A tyrosine on a loop of the target, an mRNA interferase from Eubacteriales, marks this binding site, which extends across neighboring strands. The binder is a nanobody with three binding loops, CDR1 to CDR3. All structures and binding effects here are computed, not measured.

Target sequence: MKIMRNTIIWAELKSGIKHIQAGQRPCIVVSCDKANRNAPVYTVIPGTTNLGKNHIPVHFEIDPRDIKGYLKCTTMFLPEQIITIDKSQIIQTAGIITNTEAIKLIDEMLIRQLQIGEYDGR

Starting binder: QVQLQESGGGLVQPGGSLRLSCAASGFTLSFFDMYWVRQAPEKGLEWVSTIDFEDGTTYYKDSVKGRFTVSRDNAKNTLYLQMNSLKPEDAAQYYCATKLFDPEQKEYYRGQGTQVTVSS

The predicted pose of the binder on its target:
Amino acid sequence: MKIMRNTIIWAELKSGIKHIQAGQRPCIVVSCDKANRNAPVYTVIPGTTNLGKNHIPVHFEIDPRDIKGYLKCTTMFLPEQIITIDKSQIIQTAGIITNTEAIKLIDEMLIRQLQIGEYDGR
Amino acid sequence: QVQLQESGGGLVQPGGSLRLSCAASGFTLSFFDMYWVRQAPEKGLEWVSTIDFEDGTTYYKDSVKGRFTVSRDNAKNTLYLQMNSLKPEDAAQYYCATKLFDPEQKEYYRGQGTQVTVSS
């Protein structure tokens, strides 16, 4: 099974930390494809179907229409909770995001969350 | 909404052929292993064939090997079962099926099936 950047997977996330997403969750793979092919780990953004949760500006939604594969309902993803997982935590591949606007949004929210290229504080 | 719609069943003579189709909607068929299963009257579900989503490797129940061929058309989001050299024991309701993970629902989906009848 090849897992690439922008793949959505179902993964088992371990918990013990109060505000961190845990349990069986959809996750977007955001690690580069060189790493995805060659390493046993993936960098992912976890998601939730609880759309009534308080949003922060970097949260974004992926609709079932944005992917090839299967996603039951609109899912909110949490870039501030970006995490590394081992391939053994993967339950099943759900699909891949194909909507180009959604892909741009993922990139924009990661850039914003991590302040990439905007830090000018010499 | 996930839907699987089987078609192409009918009445054939022994030695005849049929091609079953399974149109999928609500998910992308090529991302998941797909199965053909069948049920004869007063019997349980019997696995017939599998196609692996990743590399397209096919697997068959021993009694249908060499006679049945599973395939898919990803552009049409459709699974097929070509059945040749049909025997009376192949008569059954045929279903396509898949497993779609979601922690709050059944993992297993199938359609309503299509009837295959083999008689002279």

Each candidate mutates the parent sequence, the best binder so far.

## Candidate 1

Problem: In CDR3, F101 rests against target W10, Q24, I91 and Q92, and P103 against W10. Do F101L and P103S strengthen the binder's hold?

Solution: No, predicted binding stays roughly where it was, so the parent sequence stands. Leucine loses target Q24 but keeps the other contacts, including a backbone hydrogen bond to Q92, which may suffice. Serine only grazes the target.

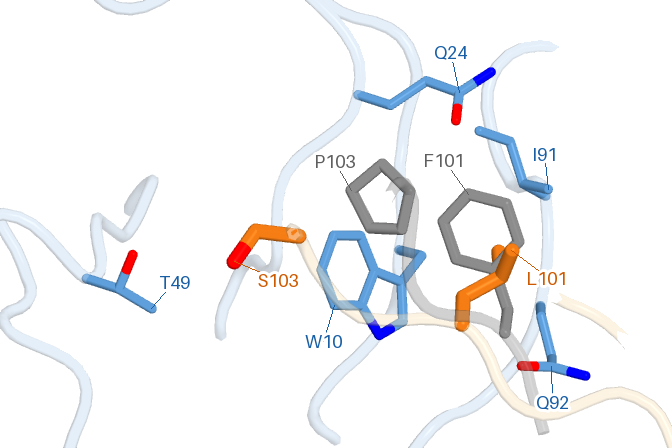
F101L and P103S near target W10, I91 and Q92, with old side chains gray, new ones orange and target residues blue. These views use one predicted model apiece and draw its polar contacts as dashes; the text goes by what most predictions agree on, which may be fewer bonds.

## Candidate 2

Problem: D102 in CDR3 lightly brushes target K72. Does D102F cost us any binding?

Solution: Yes, the predicted loss is large, and no reliable bound structure emerges. Removing a negative charge near the lysine may contribute.

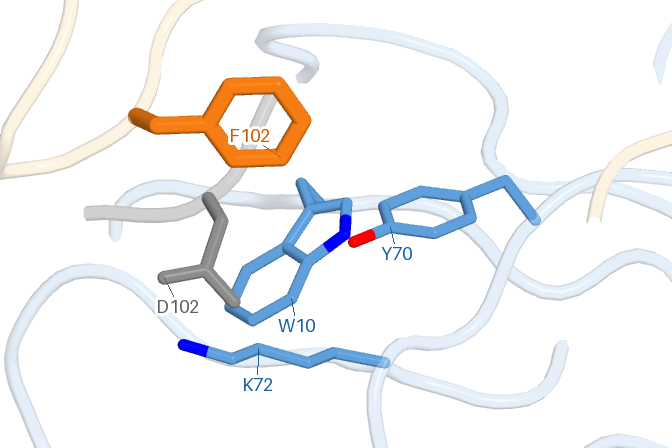
D102F, overlaid on the parent's pose, near target W10, Y70 and K72.

## Candidate 3

Problem: Does D102W, replacing the same aspartate beside target K72, make a weaker binder?

Solution: Yes, it is predicted to be weaker, although tryptophan reaches target W10, T49, L71, K72 and C73. Extra contact apparently cannot make up for the lost acid.

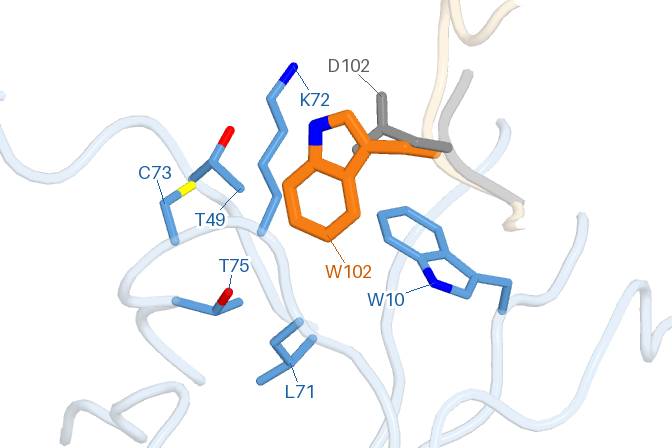
D102W among target W10, T49, L71, K72 and C73.

## Candidate 4

Problem: F32 in CDR1 nestles against target G69, Y70, Q92 and A94, while framework Y109 skims Y70. Is binding gained or reduced with F32N and Y109F?

Solution: Sharply reduced in the prediction, with no dependable placement on the target. Trading a well-packed ring for a small polar amide is the likelier cause, though neither mutation is tested alone.

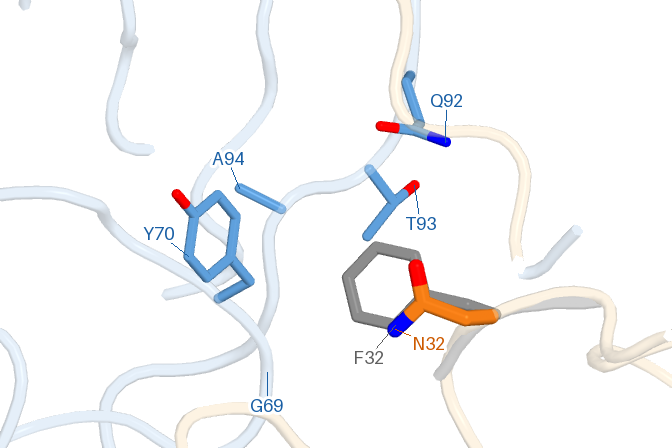
F32N, overlaid on the parent's pose, near target G69, Y70, Q92 and A94.

## Candidate 5

Problem: Binder F101 and P103 both lean on target W10. Is F101K with P103D an upgrade?

Solution: No, a severe predicted downgrade, leaving the bound arrangement uncertain. Two charged side chains probably suit the nonpolar surface of target W10 and I91 poorly.

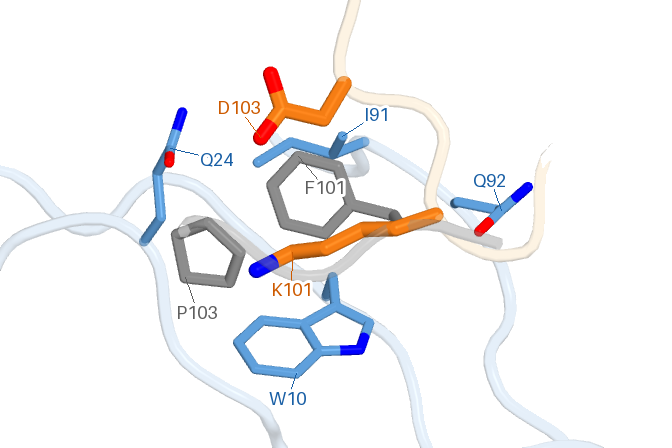
F101K and P103D, overlaid on the parent's pose, near target W10, Q24, I91 and Q92.

## Candidate 6

Problem: In CDR1, T28 touches target K68 and hydrogen-bonds to G69, while S30 has no lasting partner. Would T28A with S30E be a step backward?

Solution: No, a predicted step forward, and both mutations enter the parent sequence. Alanine loses threonine's side-chain hydrogen bond but keeps the backbone one to target G69. Glutamate forms a salt bridge with target K68, plausibly the source of the pair's gain.

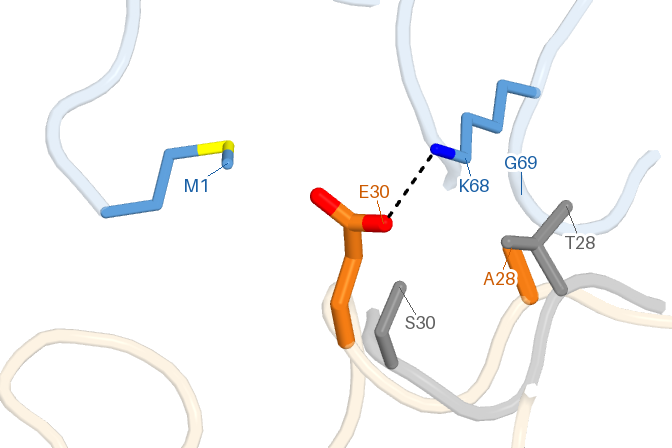
T28A and S30E beside target K68 and G69.

## Candidate 7

Problem: F53 in CDR2 now lies against target T93, and binder P103 against target W10. Do F53W and P103D strengthen the hold?

Solution: No, computed binding stays about level, and neither is kept. Tryptophan adds target M1 and I3, while aspartate exchanges W10 for a salt bridge with target K72. Gains and losses may cancel.

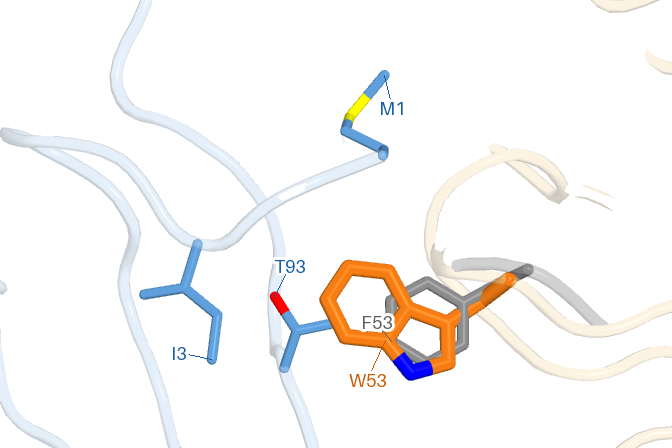
F53W beside target M1, I3 and T93.

## Candidate 8

Problem: F31 in CDR1 spans target K68, G69, G95 and I96, and E54 in CDR2 touches target M1. Do F31T and E54D cost us anything?

Solution: Yes, predicted binding drops. Aspartate hydrogen-bonds to the backbone of target M1 and K2, but threonine loses G95 and I96. It seems too short to bridge loop and strand, though either mutation could contribute.

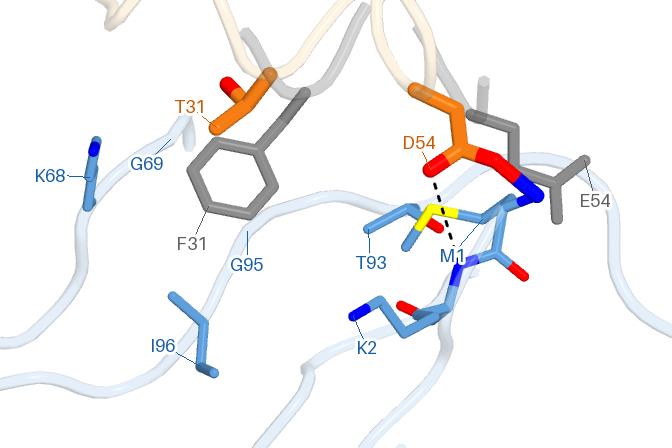
F31T and E54D near target M1, K2, K68, G69, G95 and I96.

## Candidate 9

Problem: Binder F32 sits against target G69, Y70, Q92 and A94, and binder P103 against target W10. Do F32I and P103W make a weaker binder?

Solution: Yes, weaker as modelled. Tryptophan spreads across more target surface, including R25, P26 and T49, but isoleucine retains only Q92, and binder A28 loses its backbone bond to target G69. A loosened CDR1 may outweigh the added contacts.

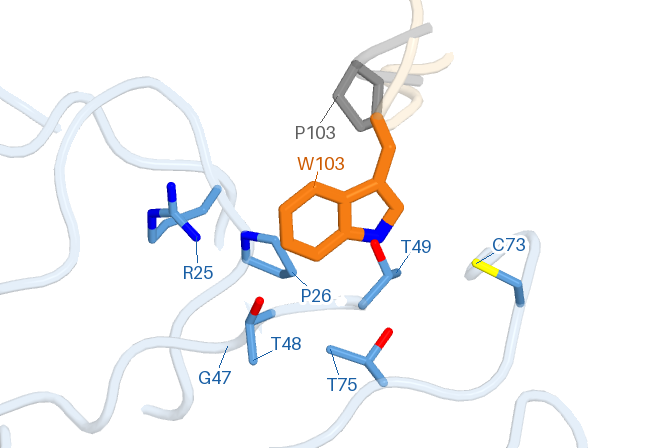
P103W, with the old binder overlaid on the new pose, near target R25, P26, G47, T48 and T49.

## Candidate 10

Problem: F27 in CDR1 presses on target Y70, and binder E54 on target M1. Is binding gained or reduced with F27L and E54D?

Solution: Reduced, by prediction. Aspartate hydrogen-bonds to the backbone of target M1, while leucine hardly reaches Y70. Lost aromatic packing is plausible, but E54D, shared with candidate 8, is also suspect.

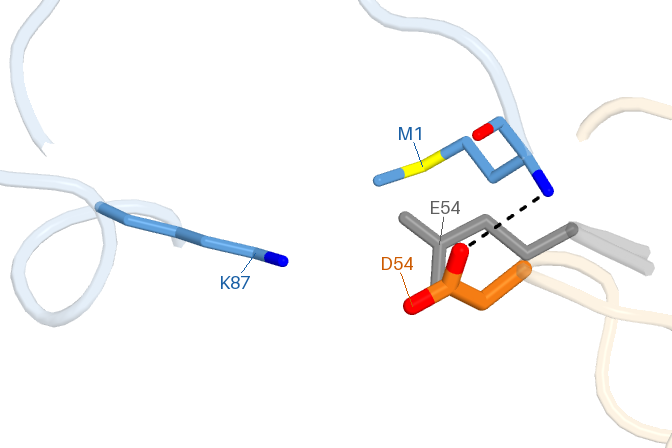
E54D near target M1 and K87.

## Candidate 11

Problem: Binder F31 links the target's K68 loop to its I96 strand, and binder F101 covers the target's W10 patch. Is F31Y with F101W an upgrade?

Solution: No, a predicted downgrade. Both rings keep the earlier partners, and tyrosine adds target M1, so the contacts do not explain the loss.

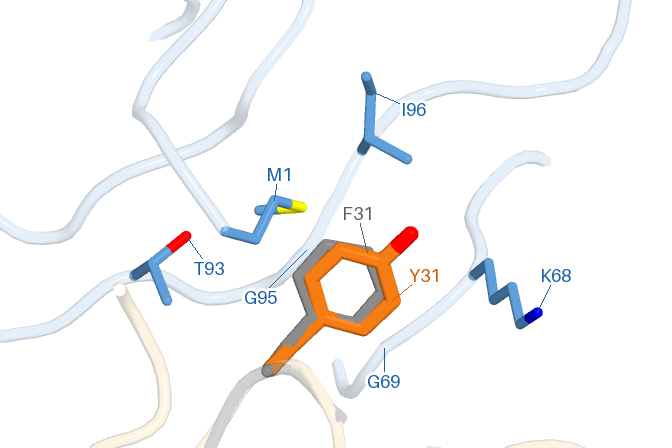
F31Y among target M1, K68, G69, G95 and I96.

## Candidate 12

Problem: Target Q92 touches binder F32 and shares a backbone hydrogen bond with K99 in CDR3. Would F32M with K99L be a step backward?

Solution: Yes, expected binding worsens. Methionine keeps target G69, Y70 and A94 but loses Q92, and binder positions 99 and 101 lose their backbone bonds to it. A weaker grip on that strand probably matters.

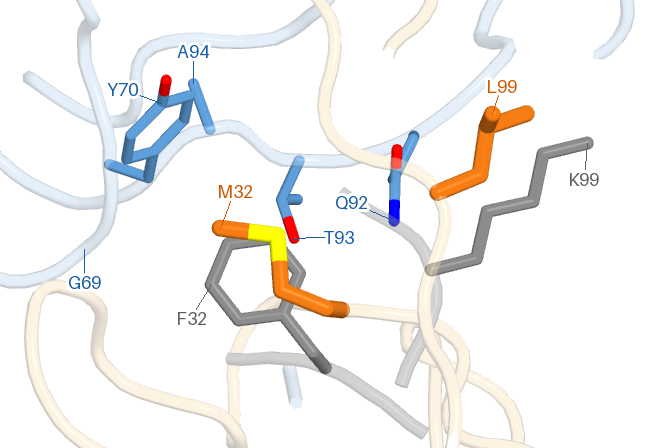
F32M and K99L near target G69, Y70, Q92 and A94.

## Candidate 13

Problem: Binder F31 contacts target K68, G69, G95 and I96. Does F31L alone strengthen the hold?

Solution: No, predicted binding gets weaker. Leucine retains only target K68, and binder F53 slips off target T93. Being nonpolar seems insufficient here without phenylalanine's reach and flat shape.

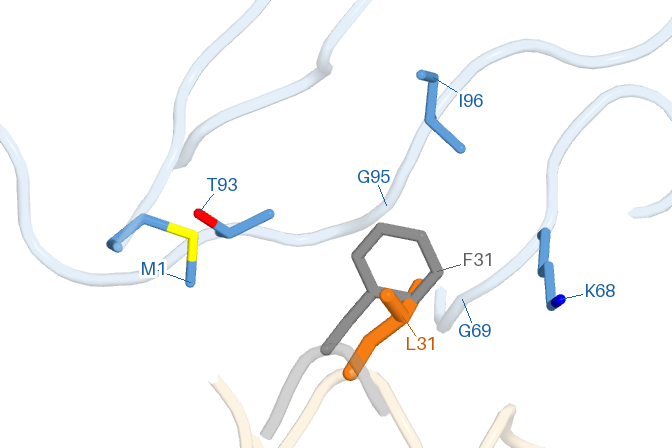
F31L near target K68, G69, G95 and I96.

## Candidate 14

Problem: Binder F53 rests on target T93. Does F53W alone cost us any binding?

Solution: No, it gains predicted binding and joins the parent sequence. The larger ring keeps target T93 and adds M1, probably burying more nonpolar surface. This suggests that P103D offset the benefit in candidate 7.

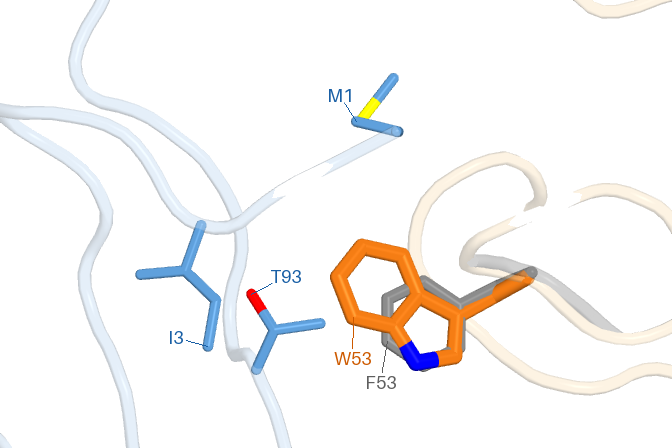
F53W near target M1, I3 and T93.

## Candidate 15

Problem: In CDR3, F101 contacts target W10, Q24, I91 and Q92, and Q105 touches target K72. Do F101M and Q105G make a weaker binder?

Solution: Not weaker but predicted to be stronger, and both are kept. Methionine holds target W10, Q24 and I91, plus the backbone bond to Q92. Glycine makes no sustained contact, while binder D102 settles against target K72. A flexible side chain may fit better, or glycine may let the loop adjust.

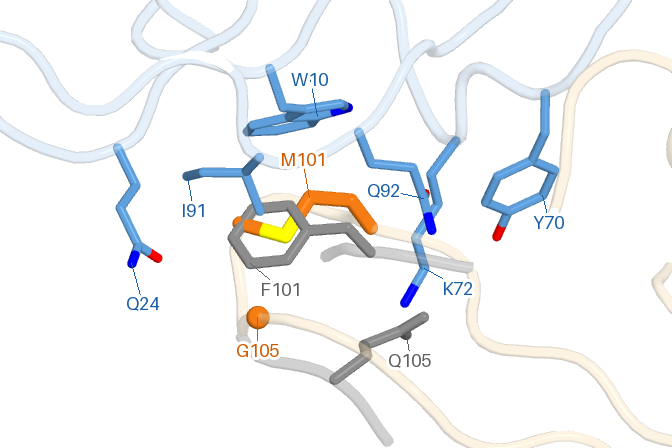
F101M and Q105G near target W10, Q24, K72, I91 and Q92.

## Candidate 16

Problem: Binder F31 now meets target M1 as well as its earlier partners, and binder W53 covers target M1 and T93. Is binding gained or reduced with F31K and W53Y?

Solution: Greatly reduced in the prediction, with no trustworthy complex to inspect. Lysine may be repelled by target K68, and tyrosine may cover M1 less well.

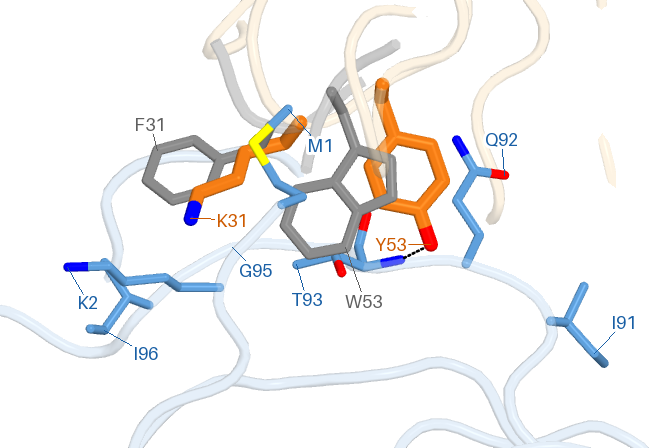
F31K and W53Y, overlaid on the parent's pose, near target M1, T93, G95 and I96.

## What this target wants

The best design carries T28A, S30E, F53W, F101M and Q105G, and is predicted to bind far better than the start.

Final binder: QVQLQESGGGLVQPGGSLRLSCAASGFALEFFDMYWVRQAPEKGLEWVSTIDWEDGTTYYKDSVKGRFTVSRDNAKNTLYLQMNSLKPEDAAQYYCATKLMDPEGKEYYRGQGTQVTVSS

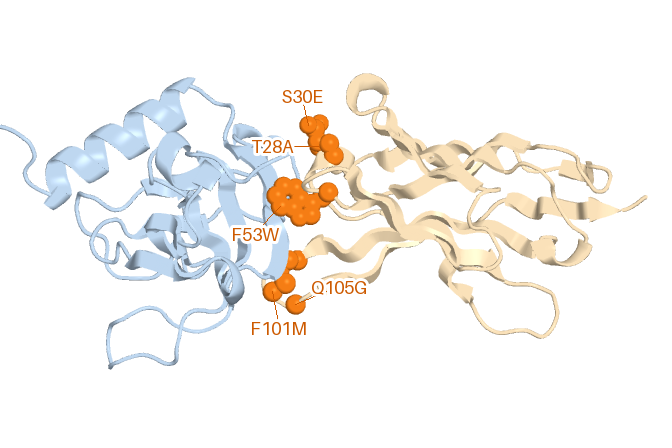
The final complex, with the target pale blue, the binder pale orange and side chains that differ from the start as orange spheres.

In CDR1, the predictions favor phenylalanines at 31 and 32, bridging the target's loop and strand, and probably at 27, against target Y70. Backbone hydrogen bonds tie binder 28 to target G69, and binder 99 and 101 to target Q92.

They also favor acids at binder 30 and 102, facing target K68 and K72, and tryptophan at binder 53, over target M1 and T93. Target W10 appears best served by proline at binder 103 and a nonpolar residue at 101, preferably methionine paired with glycine at 105.

They disfavor smaller or more polar residues at binder 31 and 32, aromatic rings at 102, and charges at both 101 and 103. Much of this rests on paired mutations, and added contacts alone do not ensure stronger predicted binding.